# Nanobody variants against an Enterobacteriaceae DNA gyrase inhibitor

Target, DNA gyrase inhibitor: MCLRFENALPRNIVCARVGGPWSETVPVAFQQIIGWAQERGVIYREALVFYWDNPAQTGVADLRADVALTVDAQTQVDITGTAFREEIVPGGLYAVWHTLVRDGAYAKAWSDLYLEIENSDYELARGVCFENYLCDAHDGNWDLEIWQSVEPKISNR

Starting nanobody, numbered sequentially rather than by an antibody scheme: EVQLVESGGGLVQPGGSLTLSCAASGFTVSGSDSAWYRQAPGKKRELVAGINYNGLTKYMDSVKGRFTISRDNAKNSVYLQMNSLRAEDTAVYYCATTYESDGTVPTVWGQGTLVTVSS

This is the structural model for those sequences.
């Protein structure tokens, strides 16, 4: 129900890198980039977070993430004077876990994804992993997708 | 002890403004999802605004552009700035926070603060 595999098109994003504890750094970065987009009239479709480190293996001061807004390919953005970057999120094969996080169980959603990939015909690929926040529940839930680059298992050929 | 304490409610005229505060103790709001709900007499409690652990926000349609939810990690508090208040905004407002603790995700509710918008 919650897991699918998708060949995705590339995404055009405006993004900002943060370093340090994610609970402190990511919210500040979202405030800055969304505030910038609102002030400049930039239309965005998705809010994404890319986590580049495993917090079980990386010290809190060294944790890296990117905070991003997806824009249409035809949208021209002026990032002059900002620390933001324009990037392309690669297309290709992803495992996608779609969840309603009814009680704030974000850690469980991540662990469920990796367990289900382990039990599938796919394995983690070199690429990206990100959260895509879907807005809409009226009951306090946060609807989100977790995207993980995958490839078919080599050992199963 | 884990608790949330709301303040800032009161009587205000239409078009006025109020700031509601929600002070947390016994846990930190910086890793939590927080929200403001309201309940008018004879109505079901409804979500007004939410802010998730990553600082993303959402609002019910009738308050977009008028209300702003925010979080101040240094004060361990969540706020609701309410501008351009209308009579239909009259309700008891409740702060709620869902946080991770030892593999569980309990939700804490405040006692509520009354907002009355009246001429």
């Amino acid at each position: 129900m919650c897991l699918r595999f998708e060949n995705a098109l590339p995404r055009n994003i405006v993004c900002a890198r943060v370093g340090g504890p994610w609970s402190e750094t990511v919210p500040v970065a979202f405030q800055q980039i969304i505030g910038w987009a609102q002030e400049r009239g930039v239309i965005y479709r998705e809010a994404l977070v890319f986590y580049w480190d495993n917090p079980a293996q990386t010290g809190v001061a060294d944790l890296r993430a990117d905070v991003a807004l997806t824009v249409d390919a035809q949208t021209q953005v002026d990032i002059t004077g900002t620390a933001f970057r324009e990037e392309i999120v690669p297309g290709g094969l992803y495992a996608v876990w779609h969840t309603l996080v009814r009680d704030g169980a974000y850690a469980k959603a991540w662990s469920d994804l990796y367990l289900e990939i382990e039990n599938s015909d796919y394995e983690l690929a070199r690429g990206v992993c990100f959260e895509n926040y879907l807005c809409d529940a009226h009951d306090g839930n946060w609807d989100l997708e977790i995207w993980q680059s995958v490839e078919p298992k080599i050992s199963n050929r | 002890e884990v608790q949330l304490v709301e303040s800032g409610g009161g009587l205000v005229q239409p078009g006025g403004s109020l700031t509601l505060s929600c002070a947390a103790s016994g846990f930190t709001v910086s890793g939590s999802d927080s929200a403001w709900y309201r309940q008018a007499p004879g109505k079901k409690r409804e979500l007004v605004a939410g802010i998730n652990y990553n600082g993303l926000t959402k609002y019910m349609d009738s308050v977009k552009g008028r209300f702003t939810i925010s979080r101040d990690n240094a004060k361990n508090s969540v706020y609701l700035q309410m501008n351009s208040l209308r009579a239909e905004d009259t309700a008891v407002y409740y702060c709620a926070t869902t946080y991770e603790s030892d593999g569980t995700v309990p939700t804490v509710w405040g006692q509520g603060t009354l907002v009355t918008v009246s001429s």

All structures here are predicted, and every verdict on binding is computed from them rather than measured.

## 1. Positions 56 and 100

The first variant combines L to V at position 56 with E to R at position 100, and it ranks worse than the starting nanobody. In the start, L56 of CDR2 sits against the target's F30, A47 and Y133, while E100 of CDR3 only grazes target G104 and A107.

The variant cannot be placed reliably, so its contacts are unknown. Valine may be too short for that hydrophobic patch, but the charge reversal could also be responsible. The start remains the current lead.

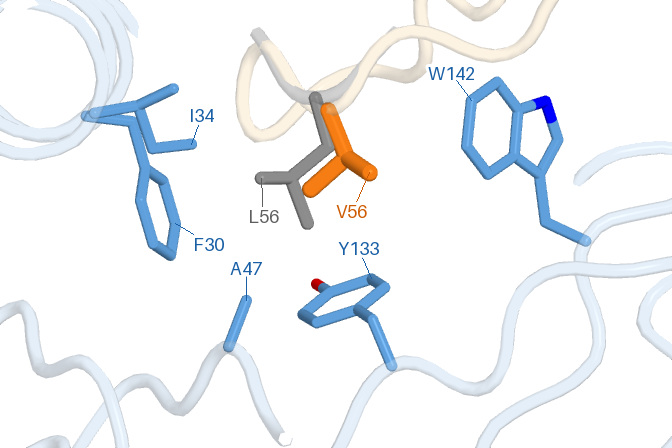
L to V at position 56, overlaid on the earlier pose, with the old side chain gray, the new one orange, and target residues including F30, A47 and Y133 blue. Dashes in these pictures mark polar contacts in a single prediction; the description keeps to bonds found in a majority of the models.

## 2. Positions 53 and 105

Y to R at position 53, together with V to T at position 105, is predicted to improve binding greatly. In CDR2, Y53 rests against target Y106 and Y133 and hydrogen-bonds to E131 and Y133. Arginine gives up the Y133 contacts, stays against Y106 and forms a salt bridge with E131, a natural partner for its positive tip.

In CDR3, threonine keeps valine's contacts with target D103, G104 and A105 and adds a hydrogen bond to the D103 backbone. The binder's S30 also gains a hydrogen bond to target S23. Either mutation could account for the gain, and both carry forward in the new lead.

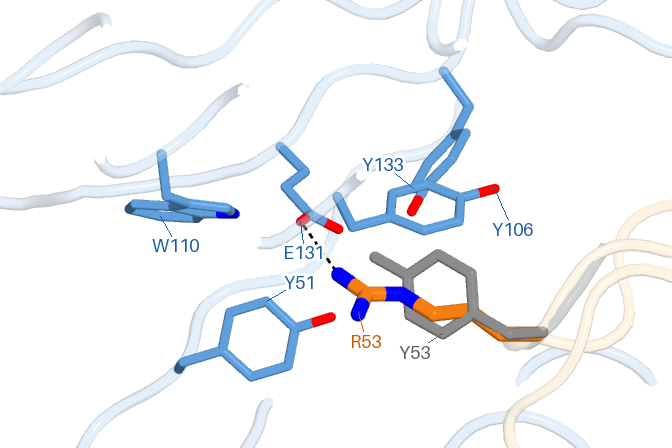
Y to R at position 53, with target Y106, E131 and Y133.

## 3. Positions 53 and 58

With R to I at position 53 and K to S at position 58, the variant comes out far behind in the prediction. In the current lead, R53 pairs with target E131, while K58, also in CDR2, lies against target W142 and hydrogen-bonds to the backbone of D139 and N141.

No dependable binding mode emerges. Isoleucine cannot form a salt bridge, and serine is probably too short to reach that target loop, so both may contribute. Neither is kept.

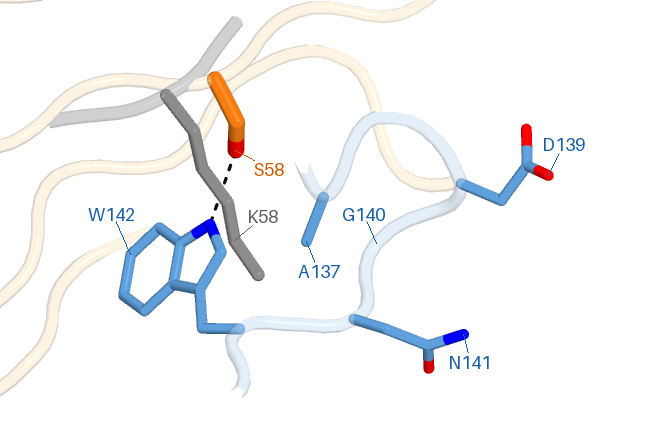
K to S at position 58, with target D139, N141 and W142.

## 4. Positions 31 and 50

Changing G to L at position 31 and G to F at position 50 is computed to be strongly unfavorable. The lead's G31 in CDR1 just brushes target S23, and G50 in CDR2 does the same with target W142.

The prediction settles on no clear placement for the variant. Light contact need not mean spare room: glycine fits tight spaces and allows unusual backbone shapes, and a bulky replacement may disturb either. The lead stands.

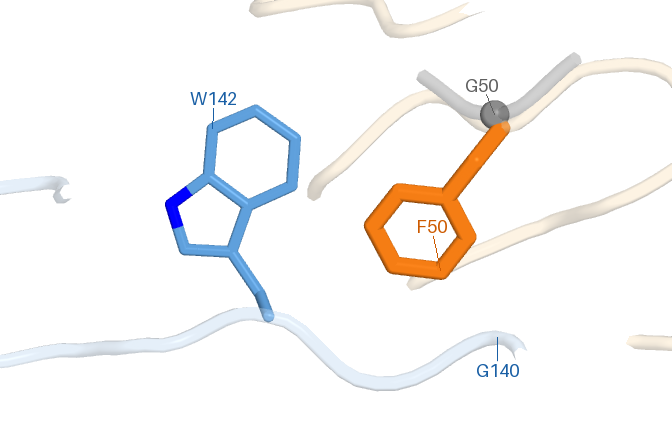
G to F at position 50, with target G140 and W142.

## 5. Positions 58 and 98

This variant carries K to A at position 58 and T to H at position 98, and the pair is expected to hurt. Alanine still touches target W142 but has no amino group to hydrogen-bond to the backbone of D139 and N141. In CDR3, histidine meets target D103 and G104, as threonine does.

Elsewhere, binder L47 gains contact with target A137, and binder S30 loses its bond to target S23. The lost hydrogen bonds are a plausible cause, though the histidine is not tested alone. Both mutations are dropped.

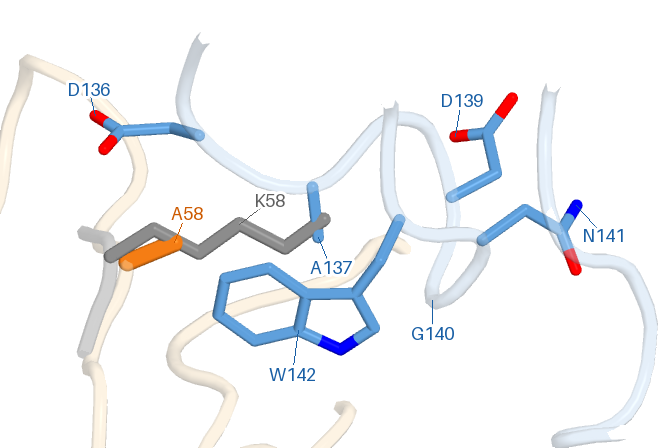
K to A at position 58, with target A137, D139, N141 and W142.

## 6. Positions 53 and 105

R to M at position 53 plus T to H at position 105 ranks worse than the current lead. Methionine preserves the contact with target Y106, but being neutral it loses the salt bridge to E131. Histidine stays against target D103, G104 and A105, with the backbone hydrogen bond moving from D103 to G104.

The missing charge pair looks like the larger change, although histidine's bulk could matter too. The lead is unchanged.

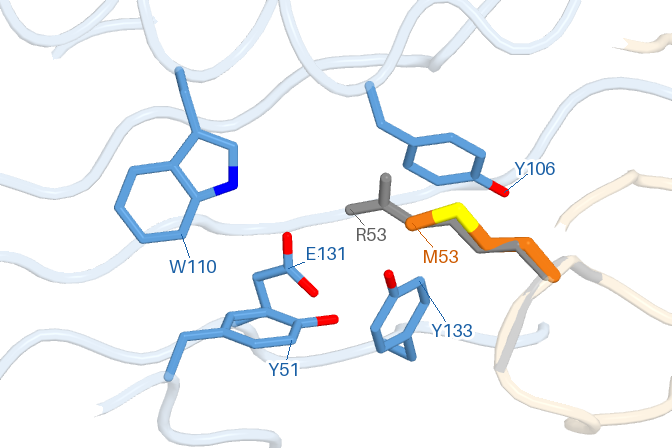
R to M at position 53, with target Y106, E131 and Y133.

## 7. Positions 100 and 106

Next come E to S at position 100 and P to K at position 106, both in CDR3, and the variant comes out far ahead in the prediction. The direct contacts do not explain this well. S100 loses the hydrogen bond that E100 makes to the backbone of target A107, and K106 only skims target D103, where proline has no stable contact.

Elsewhere, binder T107 gains a hydrogen bond to target D103, and binder D33 gains contact with target W142. Removing proline may let the loop settle differently, and a more positive CDR3 may suit the acidic D103. The effects cannot be separated, and this variant becomes the current lead.

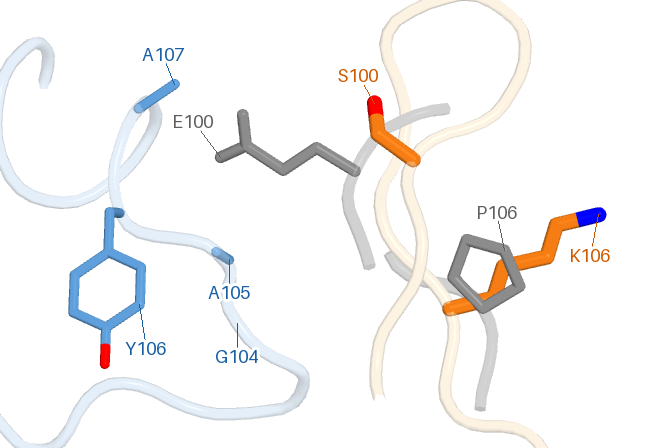
E to S at position 100 and P to K at position 106, with target G104, A105, Y106 and A107.

## 8. Positions 33 and 105

D to F at position 33 with T to R at position 105 is predicted to impair binding severely. In the current lead, D33 of CDR1 hydrogen-bonds to target Y106 and nestles against Y106 and W142, while T105 now contacts only target G104.

The variant's pose is too uncertain to read. Phenylalanine cannot supply aspartate's side-chain hydrogen bond and may crowd the target's rings, and arginine may fit poorly beside the target loop. Neither carries forward.

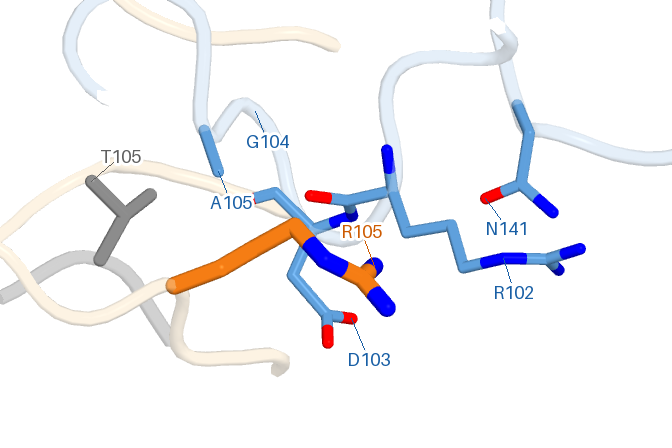
T to R at position 105, overlaid on the earlier pose, with target R102, D103, G104 and A105.

## 9. Positions 33 and 52

The combination of D to Y at position 33 and N to F at position 52 ranks far worse. The lead's N52, in CDR2, sits against target Y133 and W142, and its D33 against target Y106 and W142.

Aromatic side chains often pair well, but this variant yields no trustworthy complex. The compact originals may already fill the space among these rings, leaving little room for more. The lead stays.

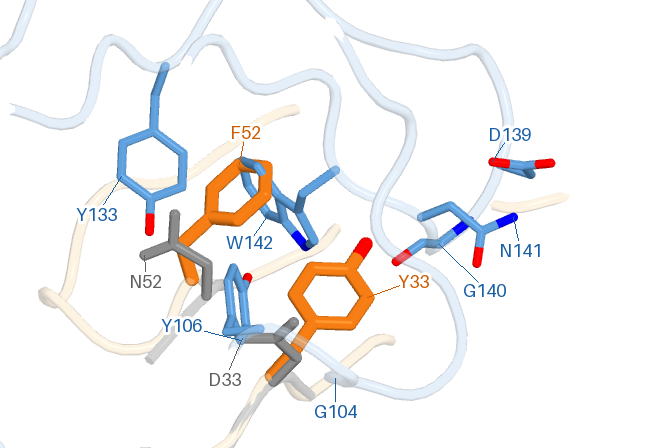
D to Y at position 33 and N to F at position 52, overlaid on the earlier pose, with target Y106, Y133 and W142.

## 10. Positions 33 and 50

Mutating D to S at position 33 and G to K at position 50 is expected to hurt badly. There is no reliable pose to inspect. Serine is small, so crowding at 33 is unlikely, but it may miss aspartate's hydrogen bond to target Y106. Lysine puts a long, charged chain where glycine lies close to target W142. Either could explain the drop, and both are discarded.

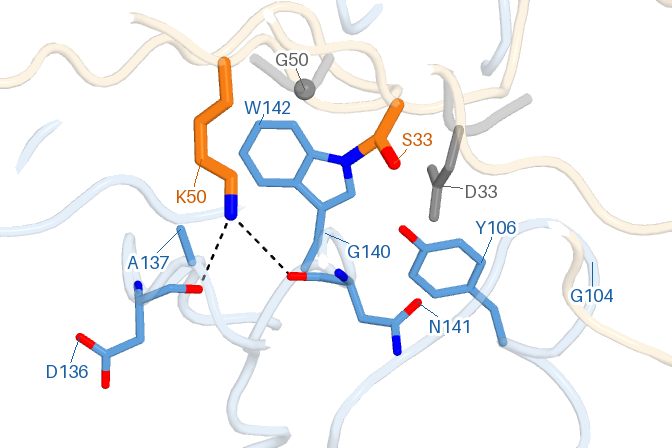
D to S at position 33 and G to K at position 50, with target Y106, G140 and W142.

## 11. Positions 50 and 59

G to L at position 50 and Y to K at position 59 together come out far behind in the prediction. The lead's Y59, in CDR2, makes no lasting target contact, and the variant's placement is unresolved.

Aromatic, charged and aliphatic replacements for binder G50 all appear in much poorer variants, which suggests a lack of room near target W142. Each comes with another mutation, however, and losing Y59 could affect the nanobody's own structure. The lead holds.

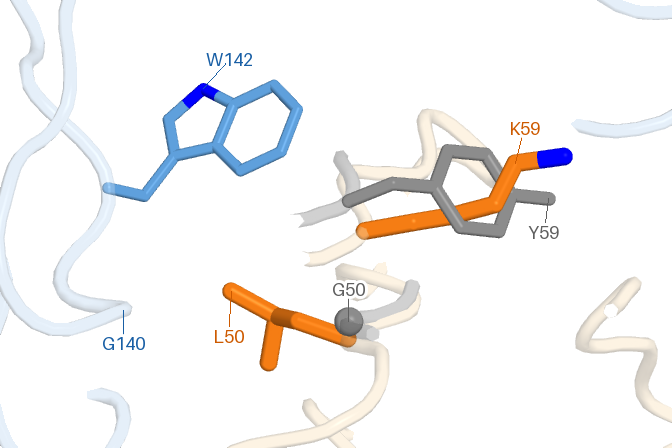
G to L at position 50 and Y to K at position 59, with target G140 and W142.

## 12. Positions 30 and 52

Here the mutations are S to D at position 30 and N to R at position 52, and they are computed to be highly unfavorable. In the current lead, S30 of CDR1 hydrogen-bonds to target E24 and to the side chain and backbone of S23.

With no convincing pose for the variant, the reasons are inferred. Aspartate may repel target E24, and arginine may be too long for asparagine's place against target Y133 and W142. Neither is retained.

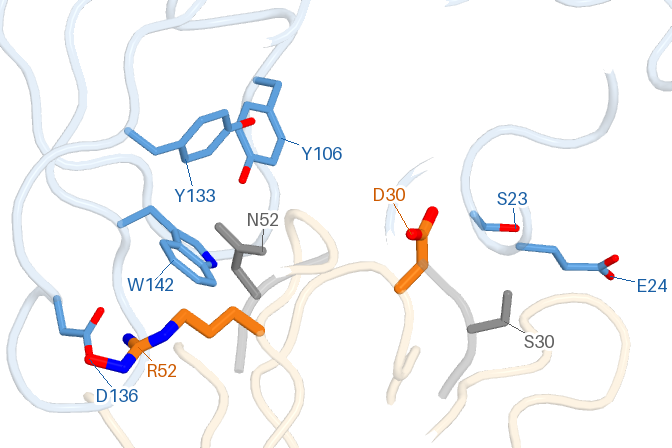
S to D at position 30 and N to R at position 52, with target S23, E24, Y133 and W142.

## 13. Positions 53 and 57

A variant with R to L at position 53 and T to V at position 57 ranks far worse. Leucine maintains contact with target Y106 but forfeits the salt bridge to E131. At 57 in CDR2, threonine and the similarly shaped valine both make only glancing contact with target W142.

The lost salt bridge is the likelier cause, though threonine's hydroxyl could matter within the binder. The lead keeps both original residues.

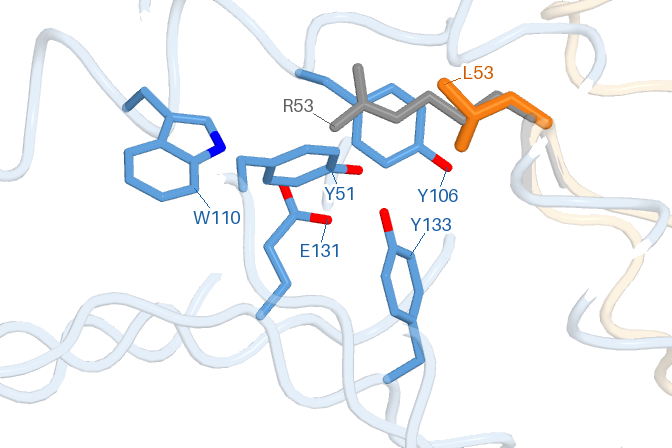
R to L at position 53, with target Y106, E131 and Y133.

## 14. Positions 54 and 105

Pairing N to E at position 54 with T to Y at position 105 is predicted to impair binding sharply. The lead's N54, in CDR2, tucks against target V26 and F30 and hydrogen-bonds to target Y51 and Y133.

The new contacts cannot be assigned with confidence. Glutamate would bring extra length and negative charge into a partly hydrophobic site near target E131, while tyrosine may be too bulky beside target G104. The variant is set aside.

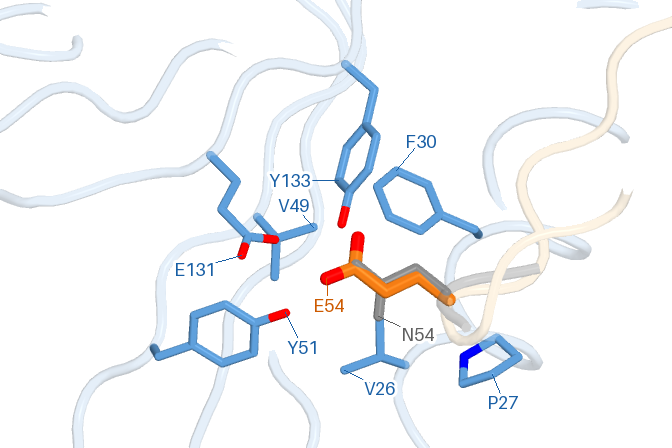
N to E at position 54, overlaid on the earlier pose, with target V26, F30, Y51, E131 and Y133.

## 15. Positions 53 and 105

R to F at position 53 alongside T to V at position 105 comes out far behind in the prediction. Phenylalanine contacts target Y106 but offers E131 no charged partner. Valine, the starting residue at 105, touches target D103 in place of G104.

Binder S30 also loses its hydrogen bonds to target S23, and binder D33 its contact with target W142, hinting at a wider shift in the fit. The current lead stays as it is.

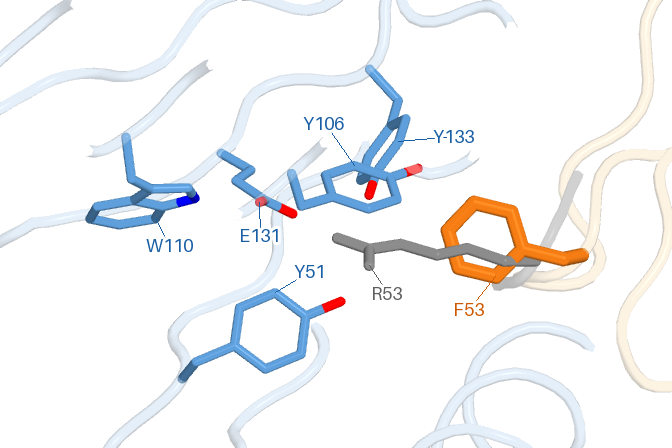
R to F at position 53, with target Y106, E131 and Y133.

## The overall lead and what the target wants

Variant 7 is the best overall and ranks far better than the start. It carries Y to R at position 53, E to S at position 100, V to T at position 105 and P to K at position 106.

Final sequence: EVQLVESGGGLVQPGGSLTLSCAASGFTVSGSDSAWYRQAPGKKRELVAGINRNGLTKYMDSVKGRFTISRDNAKNSVYLQMNSLRAEDTAVYYCATTYSSDGTTKTVWGQGTLVTVSS

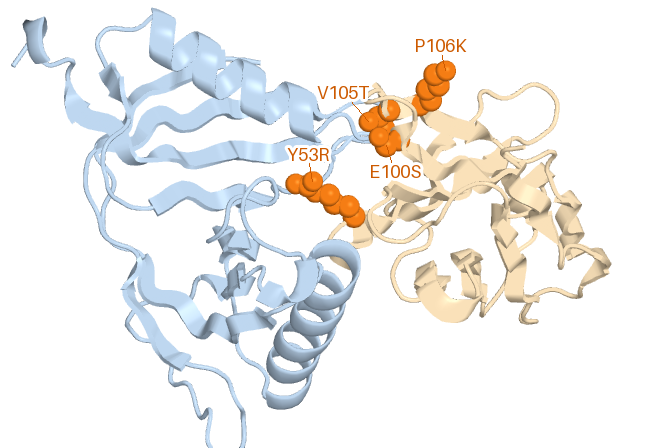
The whole final complex, with the target pale blue, the binder pale orange and the side chains that differ from the start as orange spheres.

The predictions favor a long, positive side chain at binder position 53, where arginine lies against target Y106 and pairs with E131. Every variant with a hydrophobic replacement ranks lower, although mutations always come in pairs, so single-residue lessons remain inferences.

Around the target's aromatic residues, the favored binder has compact, polar D33, N52 and N54, a hydrophobic L56 against target F30, A47 and Y133, and glycine at 50. Binder K58 reaches the backbone of target D139 and N141, and a small, neutral S30 bonds to target S23 and E24. In the confidently modelled final interface, framework residues Y37, L47 and N73 also meet target G140, D139 and E24, respectively.

In CDR3, the predictions favor S100 with K106, and threonines at 98, 105 and 107 along target D103 and G104. They argue against bulk at binder positions 33, 50 and 52, negative charge at 30 and 54, shorter side chains at 56 and 58, and loss of the positive charge at 53.